A proline in a loop just past a helix sits at the heart of this site on Prp, the ribosomal processing cysteine protease from Lactobacillaceae. The helix presents acidic side chains, while the neighbouring strands mix lysines with hydrophobic residues.

Target sequence: MIKAIFFQDQNSNFSSFSITGHAESGPYGQDIVCAAVSGLSITIINGLKDIANDNPQVIIDEDNGGLMKVDKLSSQHDTQILLETFYNGIADMAESYPKNLTLKLKTQ

The starting binder is an antibody Fv: VH: EVKLEESGGGLVQAGGSMKLSCVASGFKKPIRVMNWVRQSPEKGLEWVAEIVSDPFDTATHYAESVKGRFSISRDDSRSTVYLQMNNLRAEDTGIYYCTRIRVRENRYTDYWGQGTSVTVSS VL: DIVLTQSPASLAVSPGQRATISCRPSESIDDGDFVDINWFQQKPGQPPKLLIYAGSDLYSGVPARFTGSGSGTDFSLNIHPMEEDDIAMYFCQQDSSSSQTFGGGTKLEIK

Predicted structure:
């Protein structure tokens, strides 16, 4: 199962997120959901750097089922629009494929 | 208007069988995750079974106390979830609630039916 | 499985005062864990109703006098100010997506 967690501050700005299990085998359809999550994640990370001109701290470890952790997200508008788009996409997938993806939102 | 309505409870002898139904109405999106939860004075609230459906397939999960005896199923054409209960025991006595689990962000039970009473006599 | 120890079993509170109900999981629940603590209210003859999800998030339509807090092995539900309409049983729940457990309940009464 893919597990995604997003953290928001008190102003509803995303500050970090973490995704695990995107390289694991799992229930039927797991490969399709993994590919969708991975493609969206890479697209957003590149957009943060190349379009929003942000400098997030990124840790990617493909061992043990996969880990993607992104920290030090700025509160600037372009960064937050990209993160809101990302969060909505992950949330839509979690709602549609509850056996393959789960999403948690935490406020600091 | 969103509703969950259970039916099929009653009195049954130990070792007997019973099938509960839960009709869902008023939901605008497909219901992905449905549960049965029971309540008794002795044990309080207990989760019993879960059914999870998506476009790929359907999965079921059971509490250890009912595994092998209870079977959860669904019929989407009737918007109905079922709980088949076999080899019933006195400790299965209680009010059985059908519930919906929200799974978009964070996971929580947001709808409960009114419950149907099951009494297992020894 | 995570056992939830709820305390007190019964509580009497004067209107306008604060009611505090404790829920203690047998294992620590950290922010990175995919285990949620939820709170339910149940009035006689009715099913449970959701009050608080994800430890501290207020469910739609629930009055702001209900607050959830805590972390690790110590979670609480606060009701302030206490109102007569709040006379009910209260349950905490953990939900780990593969299993669920409920606390034993707390009966809240008017003092």

Structures and outcomes alike come from computational prediction, and none has been confirmed by experiment. Numbering is sequential along each chain. Binder residues are marked VH or VL, and unmarked numbered residues belong to the target. Each round starts from the best design so far, called the parent.

In the starting model the proline, Pro98, lies against VH Arg32, VH Val33, VH Val52 and VH Val103. CDR-H2 covers Tyr97 and pairs its aspartates with Lys99. CDR-H3 reaches from the helix to the strand at Leu103, and CDR-L1 lies over the strand lysines.

In round 1, it is VH Val103Thr that is being evaluated, and the resulting design is predicted to be a far looser binder than the parent. The CDR-H3 valine rests on Pro98, whereas the variant cannot be placed reliably on the target. Threonine has nearly the same shape, with a hydroxyl in place of a methyl, and the contacts do not explain so large a loss. The parent is kept.

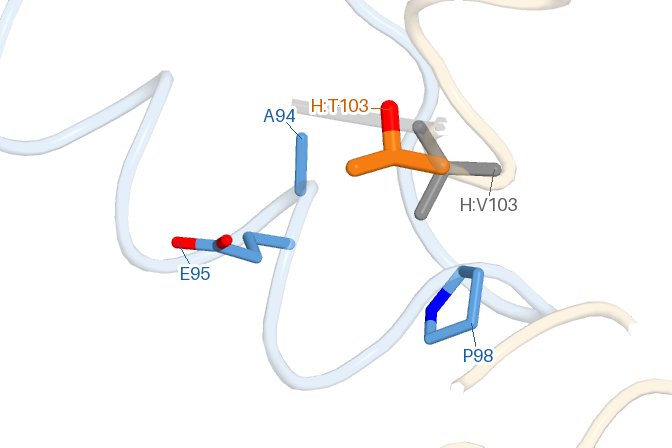
VH Val103Thr is laid onto the parent's pose near Ala94, Glu95 and Pro98, with the old side chain gray, the new one orange and target residues blue. Only one of the repeated predictions is pictured each time, with dashes for its possible hydrogen bonds; the discussion ignores those that don't recur across predictions.

Note on round 2, which combines VH Glu105Val, VL Gly55Val and VL Ser99Pro: predicted binding goes up. VH Val105 keeps the glutamate's contact with Leu103 and adds Tyr87, plausibly because a nonpolar side chain suits these hydrophobic neighbours. Neither VL position touches the target consistently, before or after. Elsewhere, VH Arg102 gains a salt bridge to Glu95, VL Asp33 trades a backbone hydrogen bond to Lys104 for contact with Ile5, and VL Phe34 leaves Ala4. The credit cannot be divided among the substitutions, and all three enter the new parent.

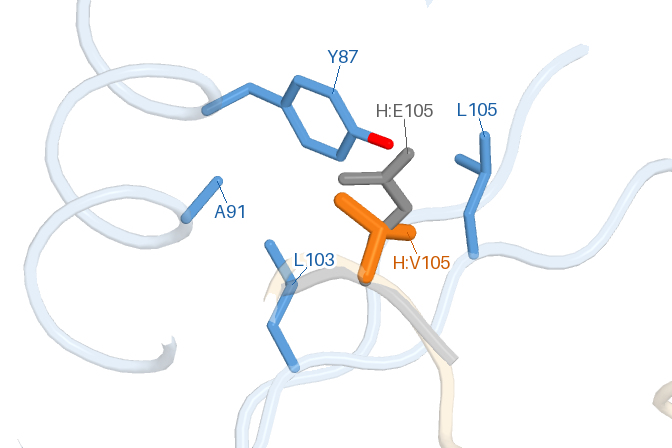
VH Glu105Val is shown with target Tyr87, Ala91, Leu103 and Leu105.

The effect of VH Phe56Met in round 3 is to reduce modelled target engagement relative to the parent. The CDR-H2 phenylalanine nestles against Tyr28, Gly29, Ile32 and Tyr97, while methionine only grazes Ile32. A broad, rigid ring probably fills this partly aromatic patch better than a flexible chain. The phenylalanine stays.

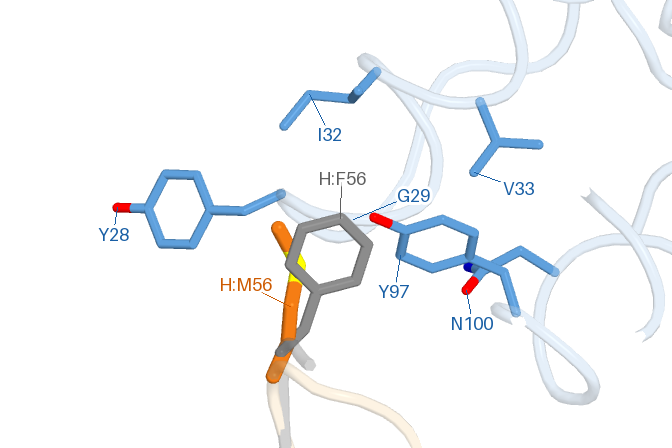
VH Phe56Met is shown with target Tyr28, Gly29, Ile32 and Tyr97.

Once VH Val52Leu, VH Thr58Asp and VL Phe34Leu are introduced in round 4, the binder is expected to hold the target far more loosely. In the parent, VH Val52 sits against Pro98 and Lys99, VH Thr58 brushes Lys99, and VL Phe34 covers Lys3, Ile5 and Lys104. The variant has no dependable binding arrangement. Crowding near the proline or loss of the ring over the strands could be responsible, but neither is tested alone. All three substitutions are dropped.

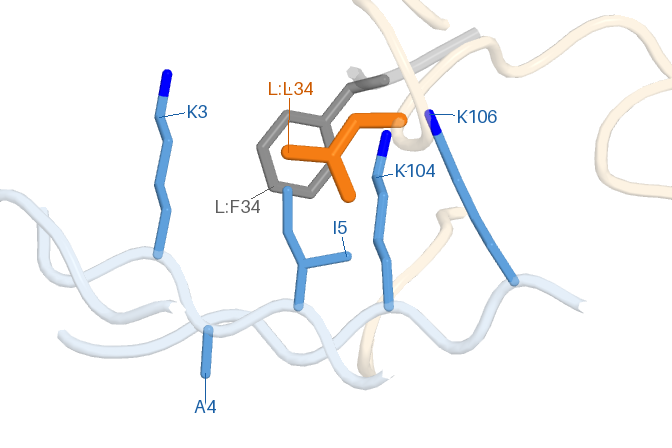
VL Phe34Leu is laid onto the parent's pose beside target Lys3, Ile5 and Lys104.

For predicted binding, the round 5 combination of VH Val103Thr, VH Asn106Ser and VL Asp33Tyr is beneficial. VH Thr103 stays on Pro98 and adds a hydrogen bond to the backbone of Ala94. VH Ser106 gives up the asparagine's packing against Lys104 but retains the main-chain hydrogen bond with Leu103. VL Tyr33 extends the aspartate's contact with Ile5 to Phe7, a hydrophobic surface that should suit a ring. Elsewhere, VH Phe56 picks up target Val33, VH Arg104 loses its salt bridge to Glu95, and VH Val105 leaves Tyr87.

This design becomes the parent. It includes the threonine that fares so badly alone in round 1, so either that residue's effect depends on its surroundings or the accompanying substitutions outweigh its cost.

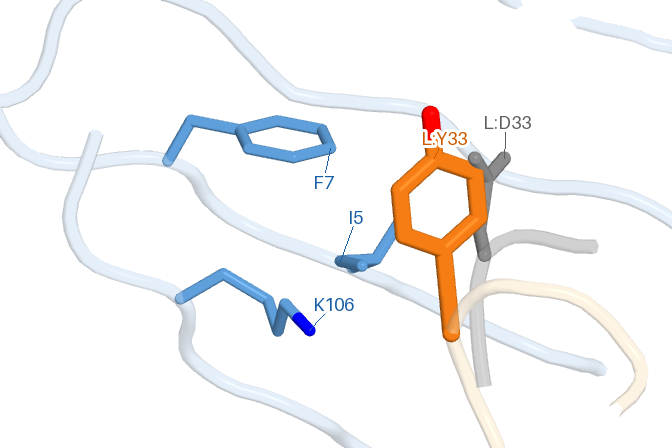
VL Asp33Tyr is shown with target Ile5, Phe7 and Lys106.

Round 6 evaluates VL Ser56Asp, and the result is computed to be about as tight a binder as the parent. Neither residue at this CDR-L2 position makes a lasting contact with the target, so the added charge apparently finds no partner. The serine is retained.

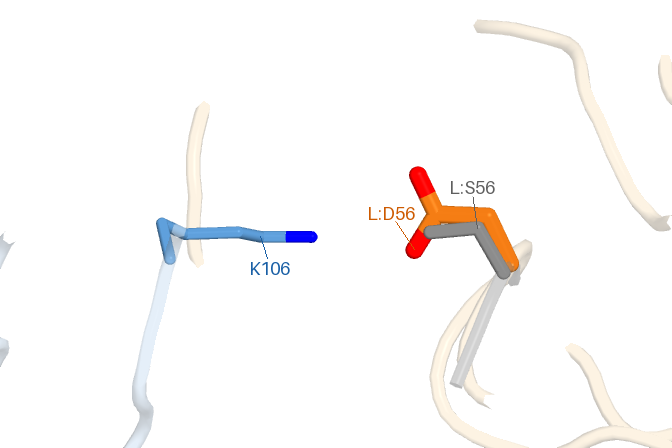
VL Ser56Asp is shown with target Lys106.

Note on VH Arg104Asn, in round 7: predicted binding goes down sharply. The CDR-H3 arginine lies along Ala91 and Glu95 on the helix and forms a salt bridge with Asp92. Asparagine holds none of these contacts, and VH Phe56 also loses target Val33. The short, neutral side chain seems to lack both the reach and the charge that this helix calls for. The parent stands.

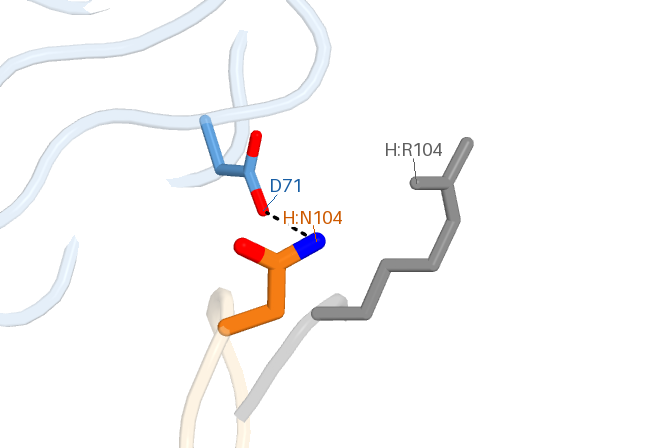
VH Arg104Asn is shown near target Asp71, with the parent laid onto the variant's pose.

With VH Arg104His in round 8, modelled target engagement is reduced relative to the parent. Histidine still leans on Ala91 and Glu95 and makes a backbone hydrogen bond to the latter, but the salt bridge to Asp92 is gone. VH Arg102 gains packing against Glu95, while VL Asp31 loses a salt bridge to Lys3. Retained packing may soften the loss without replacing the charge pair. The substitution is not kept.

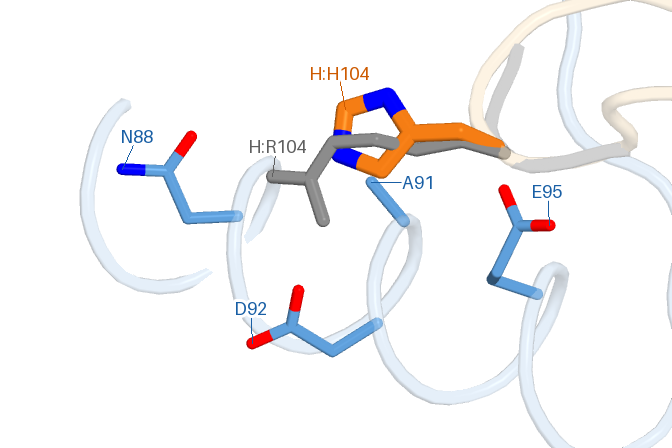
VH Arg104His is shown with target Asn88, Ala91, Asp92 and Glu95.

Once VH Arg104Leu is in place in round 9, the binder is predicted to bind far more loosely. No credible complex emerges to compare with the arginine's hold on the helix. Leucine can mimic part of arginine's hydrocarbon stem but offers nothing to Asp92, which suggests that nonpolar contact alone is insufficient. The arginine remains.

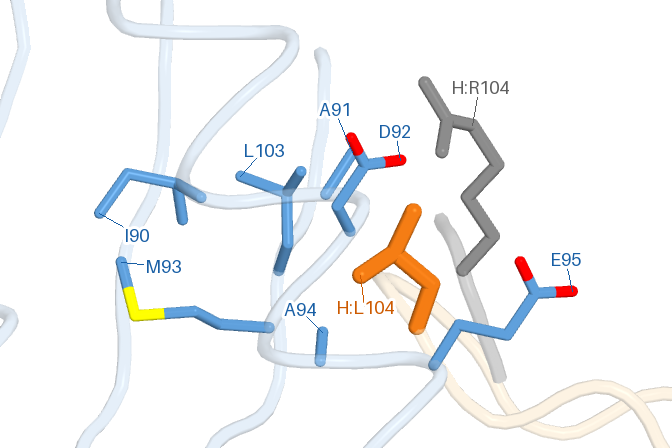
VH Arg104Leu is laid onto the parent's pose near target Ala91, Asp92 and Glu95.

For computed binding, VL Asp31Arg in round 10 is strongly detrimental. This CDR-L1 aspartate pairs with Lys106 in the starting design and with Lys3 in the parent. With arginine, the binder's placement becomes uncertain. Reversing the charge removes the partner for Lys3 and probably adds repulsion from the lysine-rich strands. The parent is unchanged.

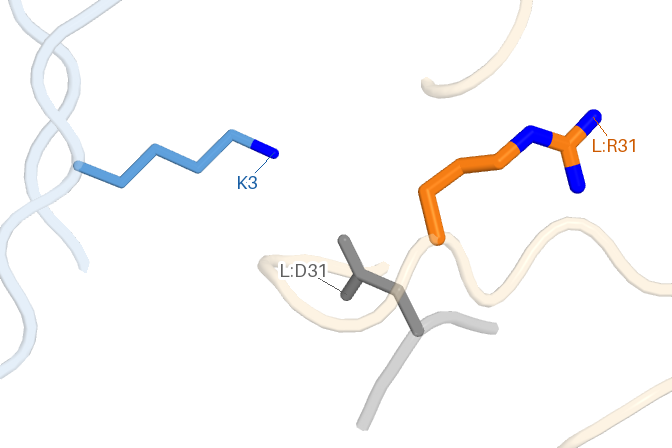
VL Asp31Arg is laid onto the parent's pose beside target Lys3.

In round 11, it is VH Arg104Phe that is being evaluated, and the result is a far looser predicted binder than the parent. The arginine's contacts with Ala91, Asp92 and Glu95 give way to a complex too uncertain to interpret. Phenylalanine is large but uncharged, so bulk appears to be no substitute for a flexible, positive side chain. The variant is set aside.

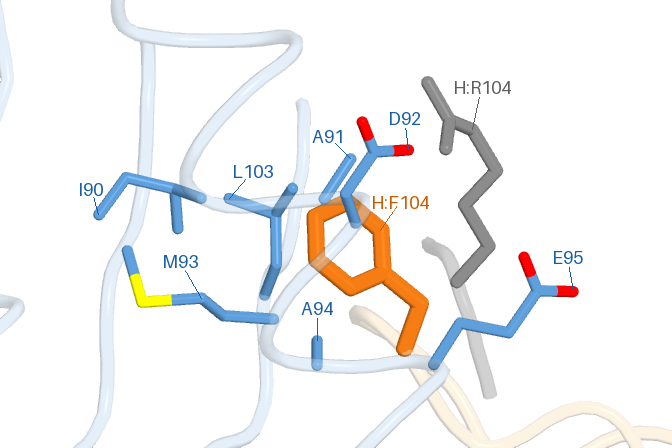
VH Arg104Phe is laid onto the parent's pose near target Ala91, Asp92 and Glu95.

Note on round 12, which brings together VH Arg104Val, VL Tyr33Asp and VL Phe34Trp: expected binding falls steeply. The substitutions remove the partner of Asp92, take the ring off Ile5 and Phe7, and enlarge the ring that covers Lys3, Ile5, Thr102 and Lys104. The variant settles into no reliable position. Earlier rounds make the lost arginine a likely contributor, but the effects cannot be separated. None of the three is carried forward.

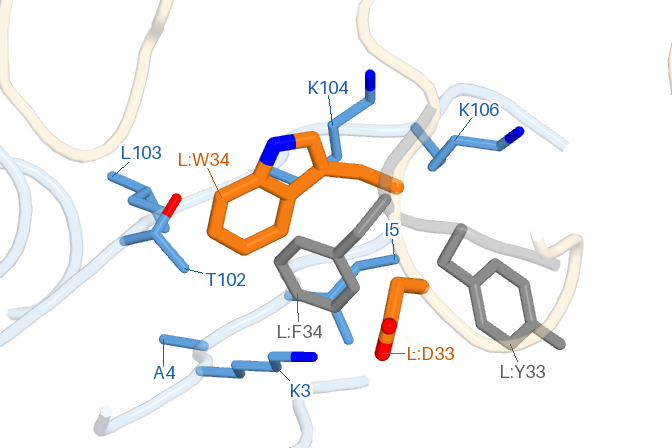
VL Phe34Trp and VL Tyr33Asp are laid onto the parent's pose near target Lys3, Ile5, Thr102 and Lys104.

The effect of VL Tyr33His in round 13 is a large reduction in predicted target engagement. Tyrosine spans Ile5 and Phe7, whereas the histidine variant yields no trustworthy contacts to inspect. A smaller, more polar ring may cover this patch poorly. That is at best a partial explanation, since earlier parents dock with aspartate here. The tyrosine stays.

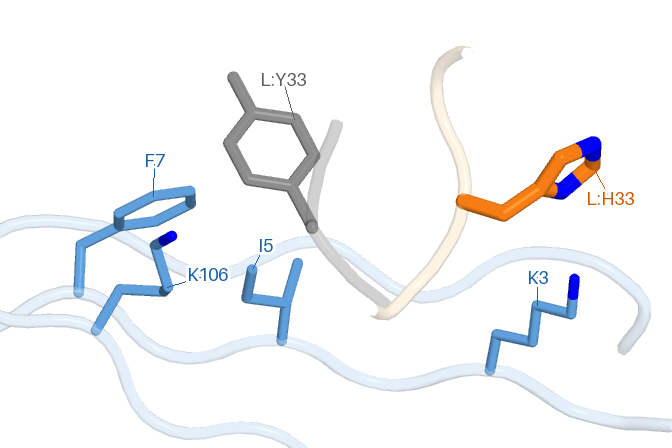
VL Tyr33His is laid onto the parent's pose near target Lys3, Ile5, Phe7 and Lys106.

Once VL Gly32Glu is introduced in round 14, the binder is predicted to bind the target more tightly. Neither glycine nor glutamate makes a persistent contact, so direct interactions do not explain the gain. Glutamate may stiffen CDR-L1 or add longer-range attraction to the target's lysines. The substitution is kept.

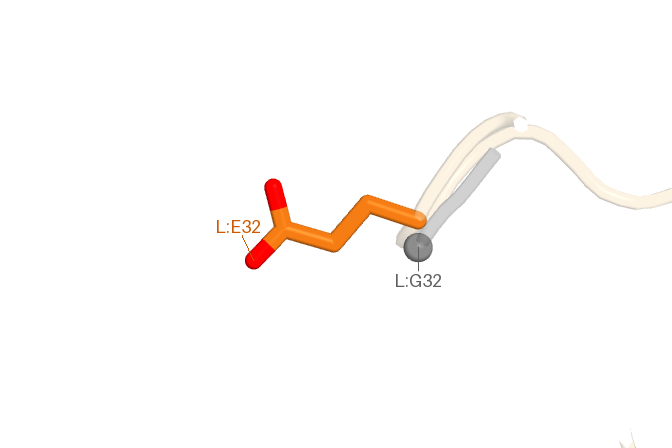
VL Gly32Glu is shown with no target residue close enough to be drawn.

The round 14 design is the best overall, with a confidently modelled interface and far better predicted binding than the start. It carries VH Val103Thr, VH Glu105Val, VH Asn106Ser, VL Gly32Glu, VL Asp33Tyr, VL Gly55Val and VL Ser99Pro.

Final sequence: VH: EVKLEESGGGLVQAGGSMKLSCVASGFKKPIRVMNWVRQSPEKGLEWVAEIVSDPFDTATHYAESVKGRFSISRDDSRSTVYLQMNNLRAEDTGIYYCTRIRTRVSRYTDYWGQGTSVTVSS VL: DIVLTQSPASLAVSPGQRATISCRPSESIDDEYFVDINWFQQKPGQPPKLLIYAVSDLYSGVPARFTGSGSGTDFSLNIHPMEEDDIAMYFCQQDSSSPQTFGGGTKLEIK

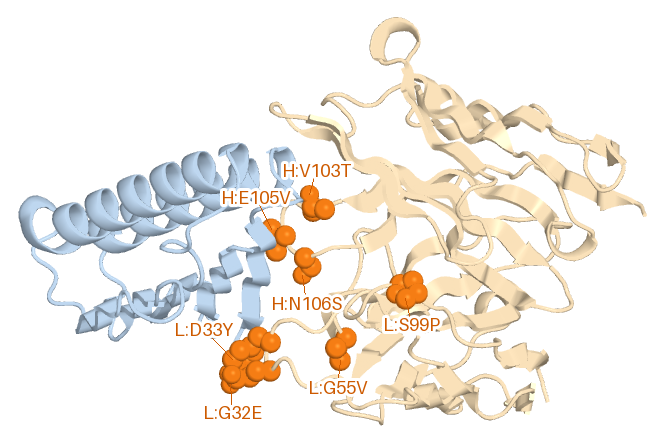
The whole final complex is shown with the target pale blue, the binder pale orange and the side chains that differ from the start as orange spheres.

On the helix, the predictions favor long, positive side chains. VH Arg104 pairs with Asp92, lies along Ala91 and Glu95, and hydrogen bonds to Asn88 in the final model. Every replacement tried does worse, with histidine costing least. VH Lys29 and VH Arg102 add salt bridges to Glu95.

Around the proline, the favored design places compact residues, VH Val33 and VH Thr103, on Pro98, though the threonine succeeds only in combination. The ring of VH Phe56 covers Gly29, Ile32 and Tyr97, while VH Asp54 and VH Asp57, neither of them varied, pair with Lys99.

On the strands, the predictions favor aromatic rings flanked by acids: VL Tyr33 over Ile5 and Phe7, VL Phe34 across Lys3, Ile5 and Lys104, and VL Asp31 and VL Asp36 paired with those two lysines. VL Glu32 helps without a steady contact, and VH Ser106 holds Leu103 through its backbone. The changes to avoid are removing the charge at VH 104, placing a positive charge at VL 31, and exchanging the rings of VH Phe56 or VL Tyr33 for smaller side chains.